Mutations in an antibody Fv designed against a MerR-type HTH protein

The target is an HTH (helix-turn-helix) MerR-type domain-containing protein from Actinomycetota, possibly a single domain of it. Its sequence is: MNPIDVPTEWNDSALLTFEEFCALIHIPQRTVRDWRRRGVGPRFWRFNGTGRLYTTVAEVRRFTNPVNASR

The site combines charged helices, a short strand and neighboring loops. The binder is an antibody Fv with the starting sequence: VH: QVHLQQSGAELLRPGTSVKMSCKASGYTFTDYYYGWTKQRPGHGLEWIGDILPEIDLINYNEKFKGKATLTADKSSSTAYMQFSSLTSEDSAIYYCARGISPDDYGAAMGYWGQGTSVTVSS VL: DIILTQDELSNPVTSGESVSISCRSSKSLVSLLGNNYLNWFLQRPGQSPQLLIYLASNRFSGVSDRFSGSGSGTDFTLEISRVKAEDVGVYYCQQNLYGPPTFGGGTKLEIK

In silico complex, binder last:
Amino acid sequence: MNPIDVPTEWNDSALLTFEEFCALIHIPQRTVRDWRRRGVGPRFWRFNGTGRLYTTVAEVRRFTNPVNASR
Amino acid sequence: QVHLQQSGAELLRPGTSVKMSCKASGYTFTDYYYGWTKQRPGHGLEWIGDILPEIDLINYNEKFKGKATLTADKSSSTAYMQFSSLTSEDSAIYYCARGISPDDYGAAMGYWGQGTSVTVSS
Amino acid sequence: DIILTQDELSNPVTSGESVSISCRSSKSLVSLLGNNYLNWFLQRPGQSPQLLIYLASNRFSGVSDRFSGSGSGTDFTLEISRVKAEDVGVYYCQQNLYGPPTFGGGTKLEIK
């Protein structure tokens, strides 16, 4: 698996939509939807509770760190 | 050919309920989101909710929670919306629509049914 | 809810002219990666809405290249070049970043 390059200048609180996350990590959306169904992978929330799915840069960094990804 | 065929016009009494259908053909039904939109003259377009049949993931506009119920039947490739406790404010045209691709949750609705006209008599 | 404001066109448009339709959002629709979650629809008289533009500037399959979308953040524009009779109808912008997805009030295009 190639390393995921999350720019260091991005704020931890910055938001990525679900589809942007999938593009960033080079994983098909249906694969990440399967992760969510199984309760694994990064955490997602919805903009204003019912909007488009998003994650945070902090959550991406947590997920891609081998020590933290084992949670 | 992507095609969404909606059920016919309804004339209903206040206090009753209605269940509308949206039958899909020309593609694999379960892979897409199906959204429902209300249109009243002079009130524009309002999103009601959507459903992803693959995993029964359902999202509602808070305004329509308790009013609308979204379901899907995979065996008949049909999405449904049921409205309860009808009032004259529910008189509108209701559209179902499908997302442009399975890779794009909540993306623009690219394919629309012809609409179902609902009239609730006073 | 996010409010989308669309201005009225002041006069019917002459066939063959270009027209711009504006949409302003009460909240920024741009993501970290620069995507703008603003879509454009046309509803011709008596028909269902049809998608023209998604993500502010991408034309949907089968849509004429006479339609183009632009803008970012809170201000968006739909351009229609060489307007034809088939372009008559109401144009709606829609945001689908924040829940619930919301539509603008619509901009009616008429040809004289």

Heavy-chain and light-chain residues carry the prefixes H: and L:, target residues have no prefix, and numbering is sequential along each chain. All structures and effects on binding are computed estimates, presumably reasonable but never measured.

In the starting complex, CDR-L1 lays L:L32 and L:L33 on a hydrophobic patch around W10 and L16, while L:S31, L:N35 and L:Y37 hydrogen-bond to E20. CDR-H3 and CDR-L3 meet the loop from R46 to R52, CDR-H2 reaches R37, and H:D104 sits near the like-charged E19.

1. The modeled complex suggests that H:D103L with H:Y105R loosens binding relative to the starting design. In CDR-H3, H:D103 only grazes Q29 and R33, but H:Y105 hydrogen-bonds to R46 and rests against R46 and R52. The variant cannot be placed reliably, though an arginine between these target arginines would plausibly be repelled. The starting sequence remains the working design.

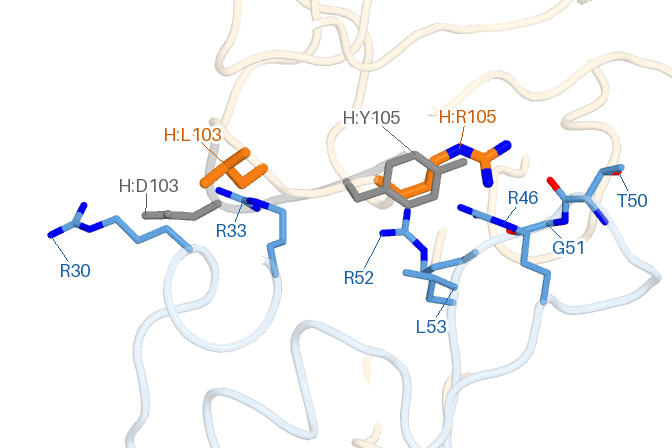
H:Y105R and H:D103L are overlaid on the earlier pose near R33, R46 and R52, with old side chains gray, new ones orange and target residues blue. Each close-up shows one of several predicted models, with close polar atoms joined by dashes; the text goes by what most predictions agree on, which may be fewer bonds.

2. The combination of H:A107S, L:N35K, L:Y37T and L:G99H is likely a setback and is not kept. Beforehand, L:N35 and L:Y37 hydrogen-bond to E20, the tyrosine also contacts T17, E19 and R52, and the L:G99 backbone bonds to F47 and N48. H:A107 hardly reaches R52. The new arrangement is uncertain, but threonine is probably too short to cover the tyrosine's surface.

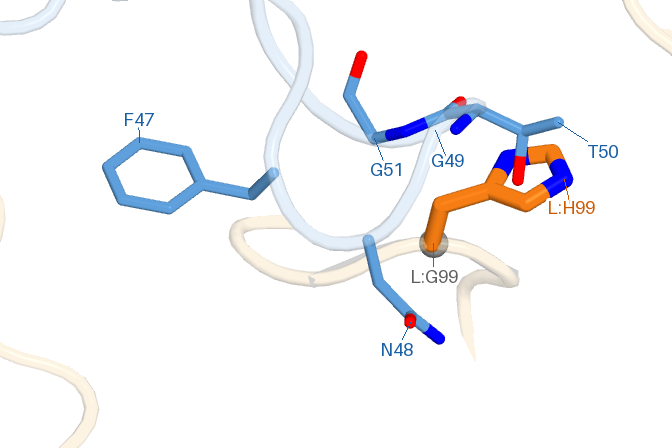
L:G99H is overlaid on the earlier pose beside the target loop from F47 to G51.

3. With L:N96G and L:G99S, interaction with the target is predicted to be disfavored. In CDR-L3, L:N96 holds R52 through both side chain and backbone, and L:G99 lies against F47 and N48. No dependable pose emerges for the variant. Removing one glycine and adding another may alter the loop shape that supports these backbone bonds. The working design is unchanged.

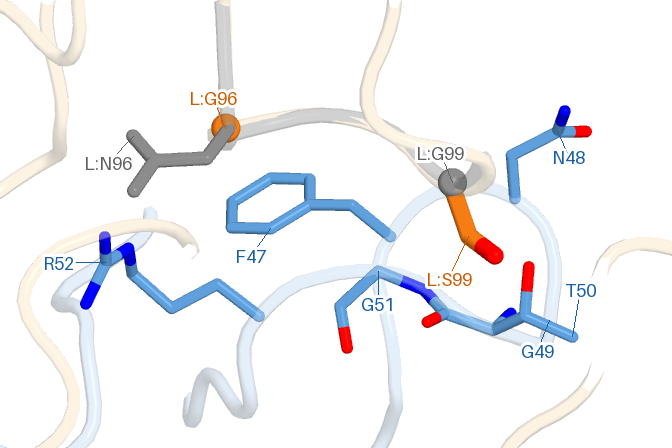
L:G99S and L:N96G are overlaid on the earlier pose near F47, N48 and R52.

4. H:I55D with H:A107W appears beneficial to predicted binding. In CDR-H2, a nonpolar contact with R37 gives way to salt bridges from H:D55 to R33 and R37, a natural match for this basic helix. H:W107 brushes E19, where the alanine brushes R52. H:D104 is no longer close to E19, which may ease repulsion, although the H:E54 bridge to R37 and the H:Y105 hydrogen bond to R46 are lost. Both mutations enter the working design.

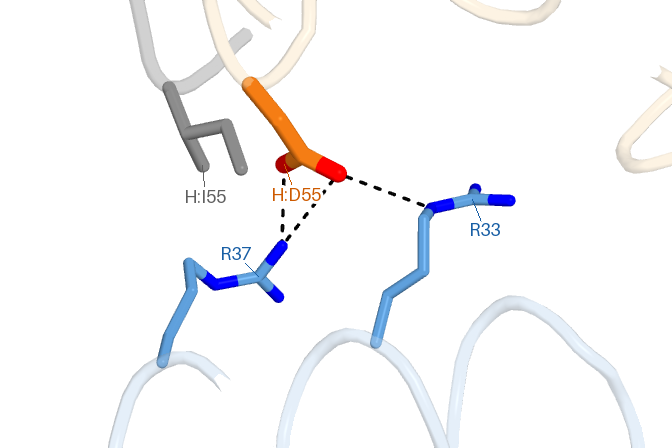
H:I55D is shown with R33 and R37.

5. The modeled complex suggests that H:P102D with L:L33I weakens binding relative to the working design. H:P102, in CDR-H3, has no lasting target contact, whereas L:L33 lies against W10, L16 and E20. The variant's placement is unresolved, so contacts cannot show whether the loss of proline's rigidity or the reshaped hydrophobic side chain matters. The pair is not kept.

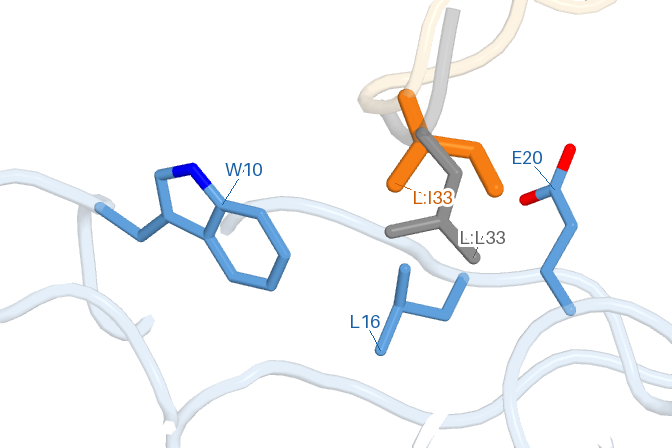
L:L33I is shown with W10, L16 and E20.

6. H:P102D with H:G106S is likely a step backward. H:D102 gains a salt bridge to R30 and a backbone hydrogen bond to R33, and H:D31 also pairs with R30. H:S106 retains the glycine's backbone bond to R52. These contacts do not explain the result, although the loop may need glycine's flexibility at H:106. The working design stays as it is.

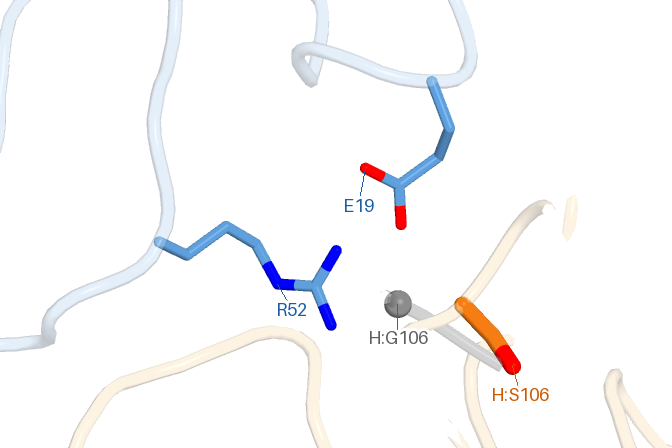
H:G106S is shown with E19 and R52.

7. With H:G99K, H:P102D, H:Y105V and L:N96P, interaction with the target is predicted to be strongly favored. H:V105 settles against E19, where the tyrosine by now only skims Q29. H:K99 and H:D102 make faint new contacts near the oppositely charged E19 and R30, respectively, and L:P96 preserves the backbone bond to R52. The pose shifts: H:D50 forms a salt bridge with R52, H:N59 leans on the same arginine, and the H:I58 backbone bonds to R46, while L:Y37 loses contacts with T17, E19 and R52. The gain may come from this closer engagement of CDR-H2. All four mutations are carried forward, with no way to divide the credit.

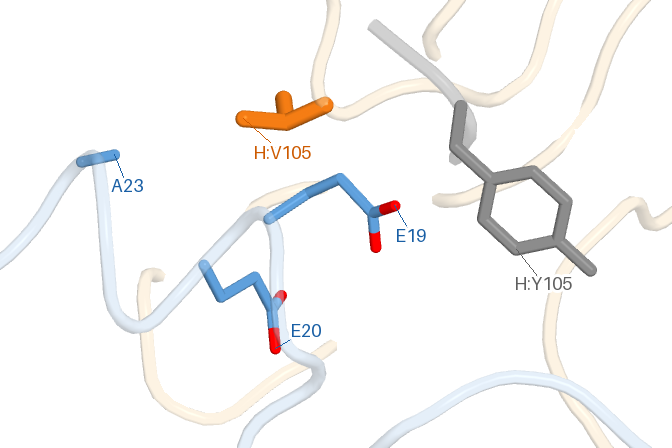
H:Y105V is shown near E19, E20 and A23, with the old binder overlaid on the new pose.

8. H:W107R with L:L32I appears highly detrimental to predicted binding and is discarded. In the shifted pose, H:W107 hydrogen-bonds to E19 and lies against E19 and R52, while L:L32 covers W10, A14 and L16. The variant has no reliable placement. Arginine could pair with E19, but it would bring positive charge beside R52 and remove a ring that seems to suit both neighbors.

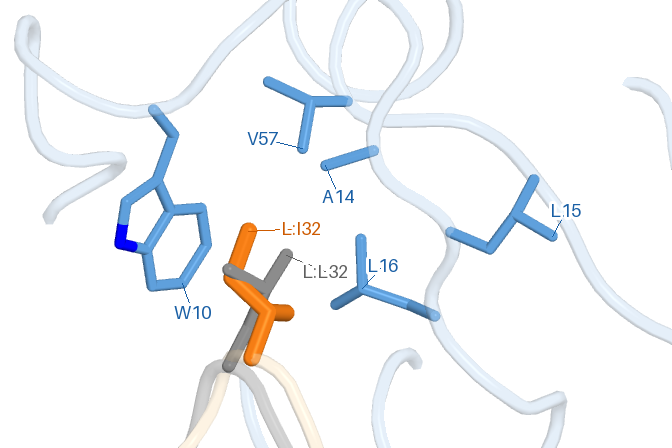
L:L32I is shown with W10, A14, L15 and L16.

9. The modeled complex suggests that H:D50M with H:L57V, both in CDR-H2, loosens binding. Methionine gives up the salt bridge to R52 and only brushes R46 and G51, while H:57 is marginal with either side chain. Contacts from H:I58 to R46, H:N59 to R52 and the H:D103 backbone to Q29 also disappear. The missing charge is the likelier cause, and neither mutation is kept.

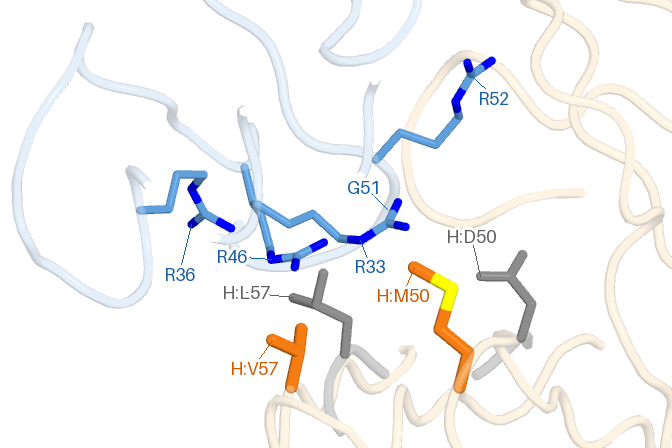
H:D50M and H:L57V are shown with R36, R46, G51 and R52.

10. The double reversion H:K99G with H:W107A is likely a setback. Glycine loses the lysine's faint contacts, and alanine replaces the tryptophan's hold on E19 and R52 with a glancing touch on R52. H:D104 gains a salt bridge to R52 but again lies near E19, and the H:I58 bond to R46 is lost. Taken with variant 4, this suggests that the bulky ring helps keep H:D104 and E19 apart. The working design retains H:K99 and H:W107.

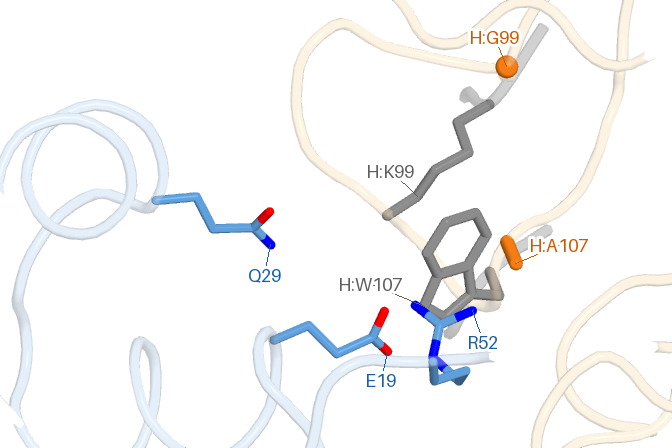
H:W107A and H:K99G are shown with E19, Q29 and R52.

11. With H:D103L and H:V105I, interaction with the target is expected to be disfavored. H:D103 hydrogen-bonds to Q29 through its backbone and side chain, whereas leucine merely grazes it. H:I105 meets E19 as the valine does. The H:D102 backbone picks up Q29, but H:I58 loses R46 and H:N59 loses R52. Removing the polar side chain is the more evident cost, and the pair is dropped.

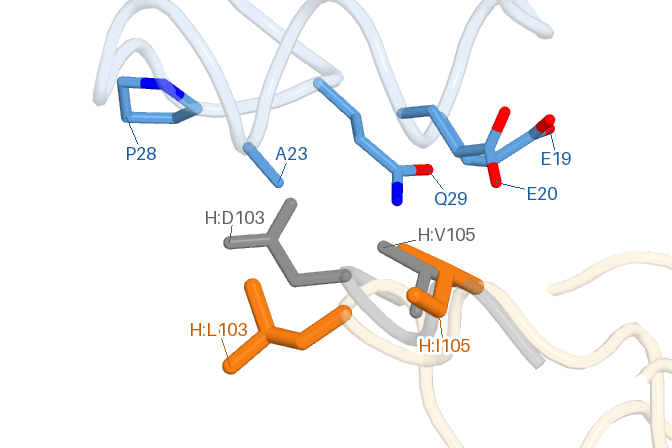
H:V105I and H:D103L are shown with E19, E20 and Q29.

12. H:D55I with L:L33E appears severely detrimental to modeled binding and is not kept. The first mutation removes the charge that pairs with R33 and R37. The second puts a carboxylate where leucine contacts W10, L16 and E20. No trustworthy pose results, but an acid would probably be both poorly solvated on this patch and repelled by E20.

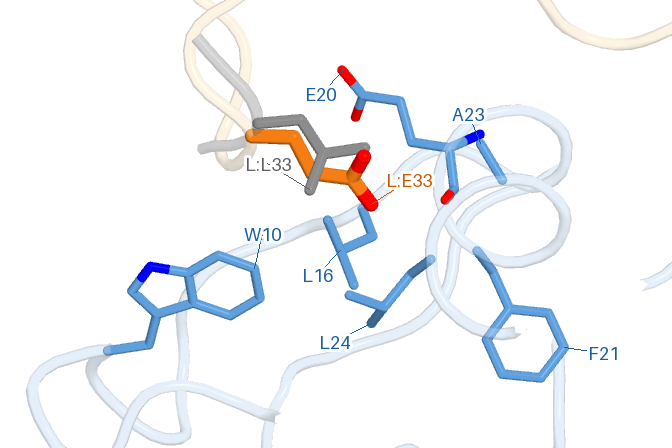
L:L33E is overlaid on the earlier pose near W10, L16 and E20.

13. The modeled complex suggests that H:D55I, H:K99G, H:D104N and L:S31D together loosen binding greatly. In the working design, H:D55 pairs with R33 and R37, H:K99 is peripheral, the H:D104 backbone bonds to Q29, and L:S31 hydrogen-bonds to E20. The new contacts cannot be assigned. Plausibly, the variant suffers from removing an acid beside arginines while adding one beside E20. None of the mutations is retained.

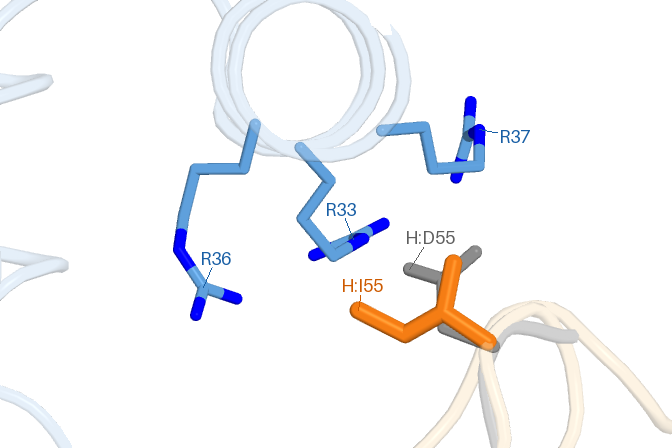
H:D55I is overlaid on the earlier pose near R33, R36 and R37.

14. H:D55I with L:Y37H is likely a change for the worse. Isoleucine still rests on R37 but cannot form the aspartate's salt bridges. Histidine keeps the hydrogen bond to E20 without the tyrosine's packing. H:D102 gains a bridge to R33, while CDR-H2 loses contacts with R46 and R52. The result fits a preference for an acid at H:55, though the smaller ring may contribute. The working design is unchanged.

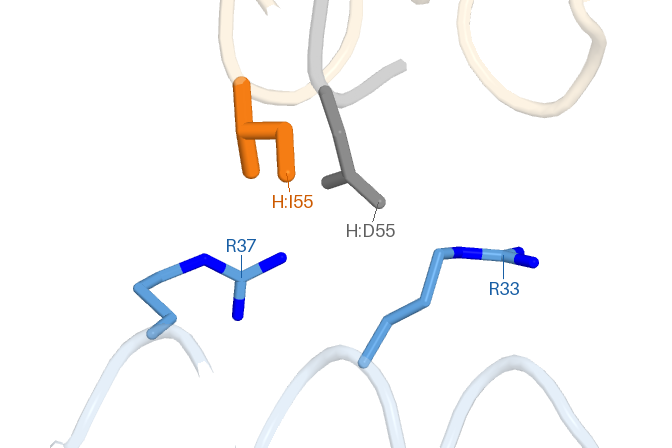
H:D55I is shown with R33 and R37.

15. With H:D103L, H:V105R, H:W107S and L:L32F, interaction with the target is predicted to be strongly disfavored. The heavy-chain mutations replace side chains that engage Q29, E19 and R52, and phenylalanine adds bulk where leucine fits against W10, A14 and L16. The variant cannot be positioned with confidence, perhaps because so much of the CDR-H3 surface changes at once. It is set aside.

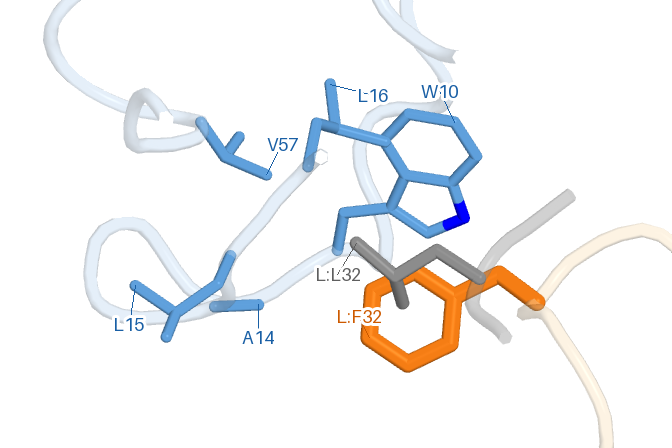
L:L32F is overlaid on the earlier pose near W10, A14 and L16.

16. L:L33I with L:L97I appears beneficial to predicted binding. L:I33 keeps the leucine's contacts with W10 and E20 but not L16, and L:I97, in CDR-L3, rests on T17 as its predecessor does. The contacts offer no clear explanation. L:L33I also occurs in the unsuccessful variant 5, so its effect may depend on the pose or be outweighed by the accompanying mutation. Both mutations join the working design.

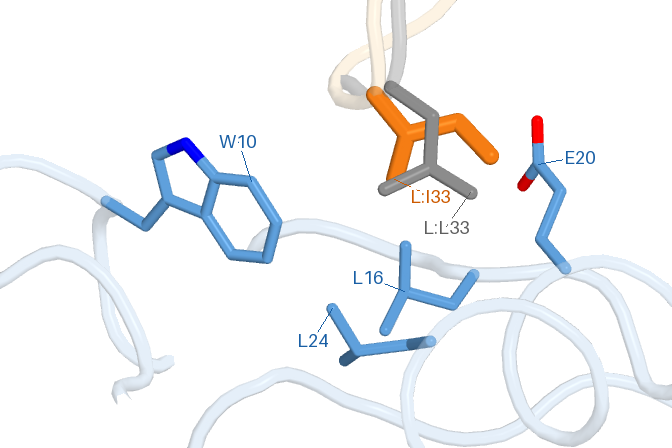
L:L33I is shown with W10, L16, E20 and L24.

17. The modeled complex suggests that H:I58P, H:D103A, H:V105N and L:L32N together weaken binding sharply. Proline, which lacks an amide hydrogen, loses the backbone bond to R46, and alanine lets go of Q29. H:N105 still meets E19. L:N32 trades contact with W10 and L16 for contact with A14 and a hydrogen bond to the L15 backbone. H:D55 also loses R37. Gains such as an L:N35 bond to E20 apparently cannot offset these widespread losses, and the variant is not kept.

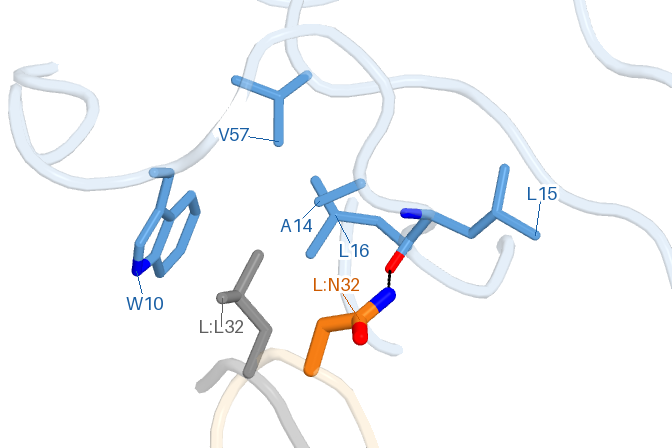
L:L32N is shown with W10, A14, L15 and L16.

18. H:D50Q with H:N59E is likely a setback. Neutral glutamine loses the salt bridge to R52. H:E59 lies against G51 and R52, but it forms no replacement bridge and lacks the asparagine's hydrogen bond to R46. The H:I58 bond to R46 goes too. The position of the negative charge therefore seems to matter, even when net charge is unchanged. Neither mutation is adopted.

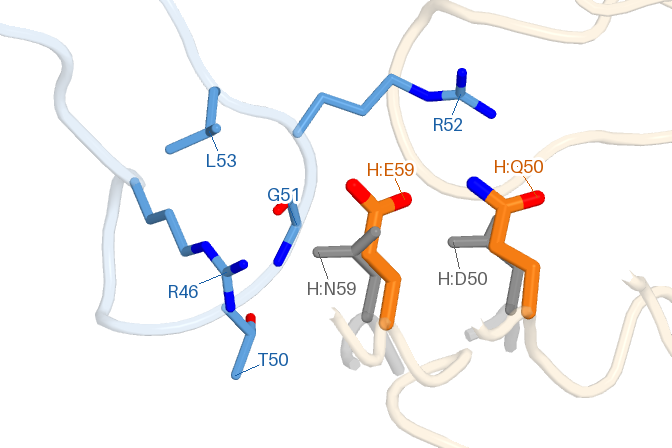
H:N59E and H:D50Q are shown with R46, G51 and R52.

The best design overall is variant 16, which carries H:I55D, H:G99K, H:P102D, H:Y105V, H:A107W, L:L33I, L:N96P and L:L97I. It is predicted to bind far better than the starting design, and its interface is modeled with moderate confidence. Its sequence is: VH: QVHLQQSGAELLRPGTSVKMSCKASGYTFTDYYYGWTKQRPGHGLEWIGDILPEDDLINYNEKFKGKATLTADKSSSTAYMQFSSLTSEDSAIYYCARKISDDDVGWAMGYWGQGTSVTVSS VL: DIILTQDELSNPVTSGESVSISCRSSKSLVSLIGNNYLNWFLQRPGQSPQLLIYLASNRFSGVSDRFSGSGSGTDFTLEISRVKAEDVGVYYCQQPIYGPPTFGGGTKLEIK

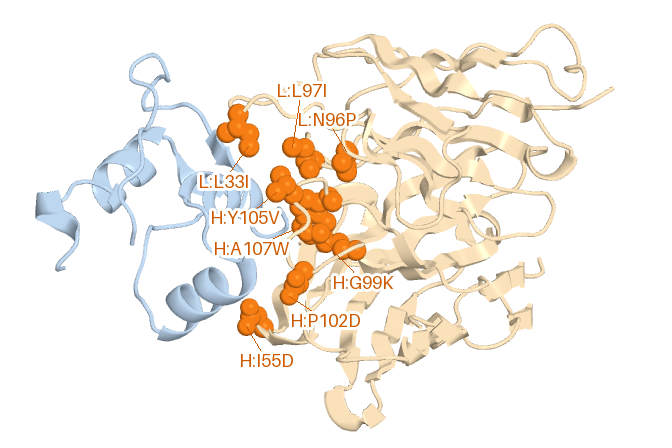
The whole final complex is shown with the target pale blue, the binder pale orange and side chains that differ from the start as orange spheres.

Because every variant combines mutations, the preferences at individual positions are inferences. The predictions favor acids facing the target's arginines: H:D50 at R52, H:D55 at R37, and H:D31 and H:D102 at R30, although H:P102D succeeds only in the combination that shifts the pose. R46 is served by hydrogen bonds from H:N59 and the H:I58 backbone, and Q29 by H:D103 and the H:D104 backbone. Beside E19, the favored pairing is a compact valine at H:105 and a tryptophan at H:107 that spans E19 and R52.

On the light chain, the predictions favor aliphatic side chains at L:32 and L:33 against the W10 patch and at L:97 against T17. They also favor the hydroxyl donors L:S31 and L:Y37 at E20, and a backbone bond from L:96 to R52. They argue against acids beside E20, polar residues on the hydrophobic patch, arginine at H:105 or H:107, a small residue in place of H:W107, and loss of the aspartates at H:50, H:55 and H:103.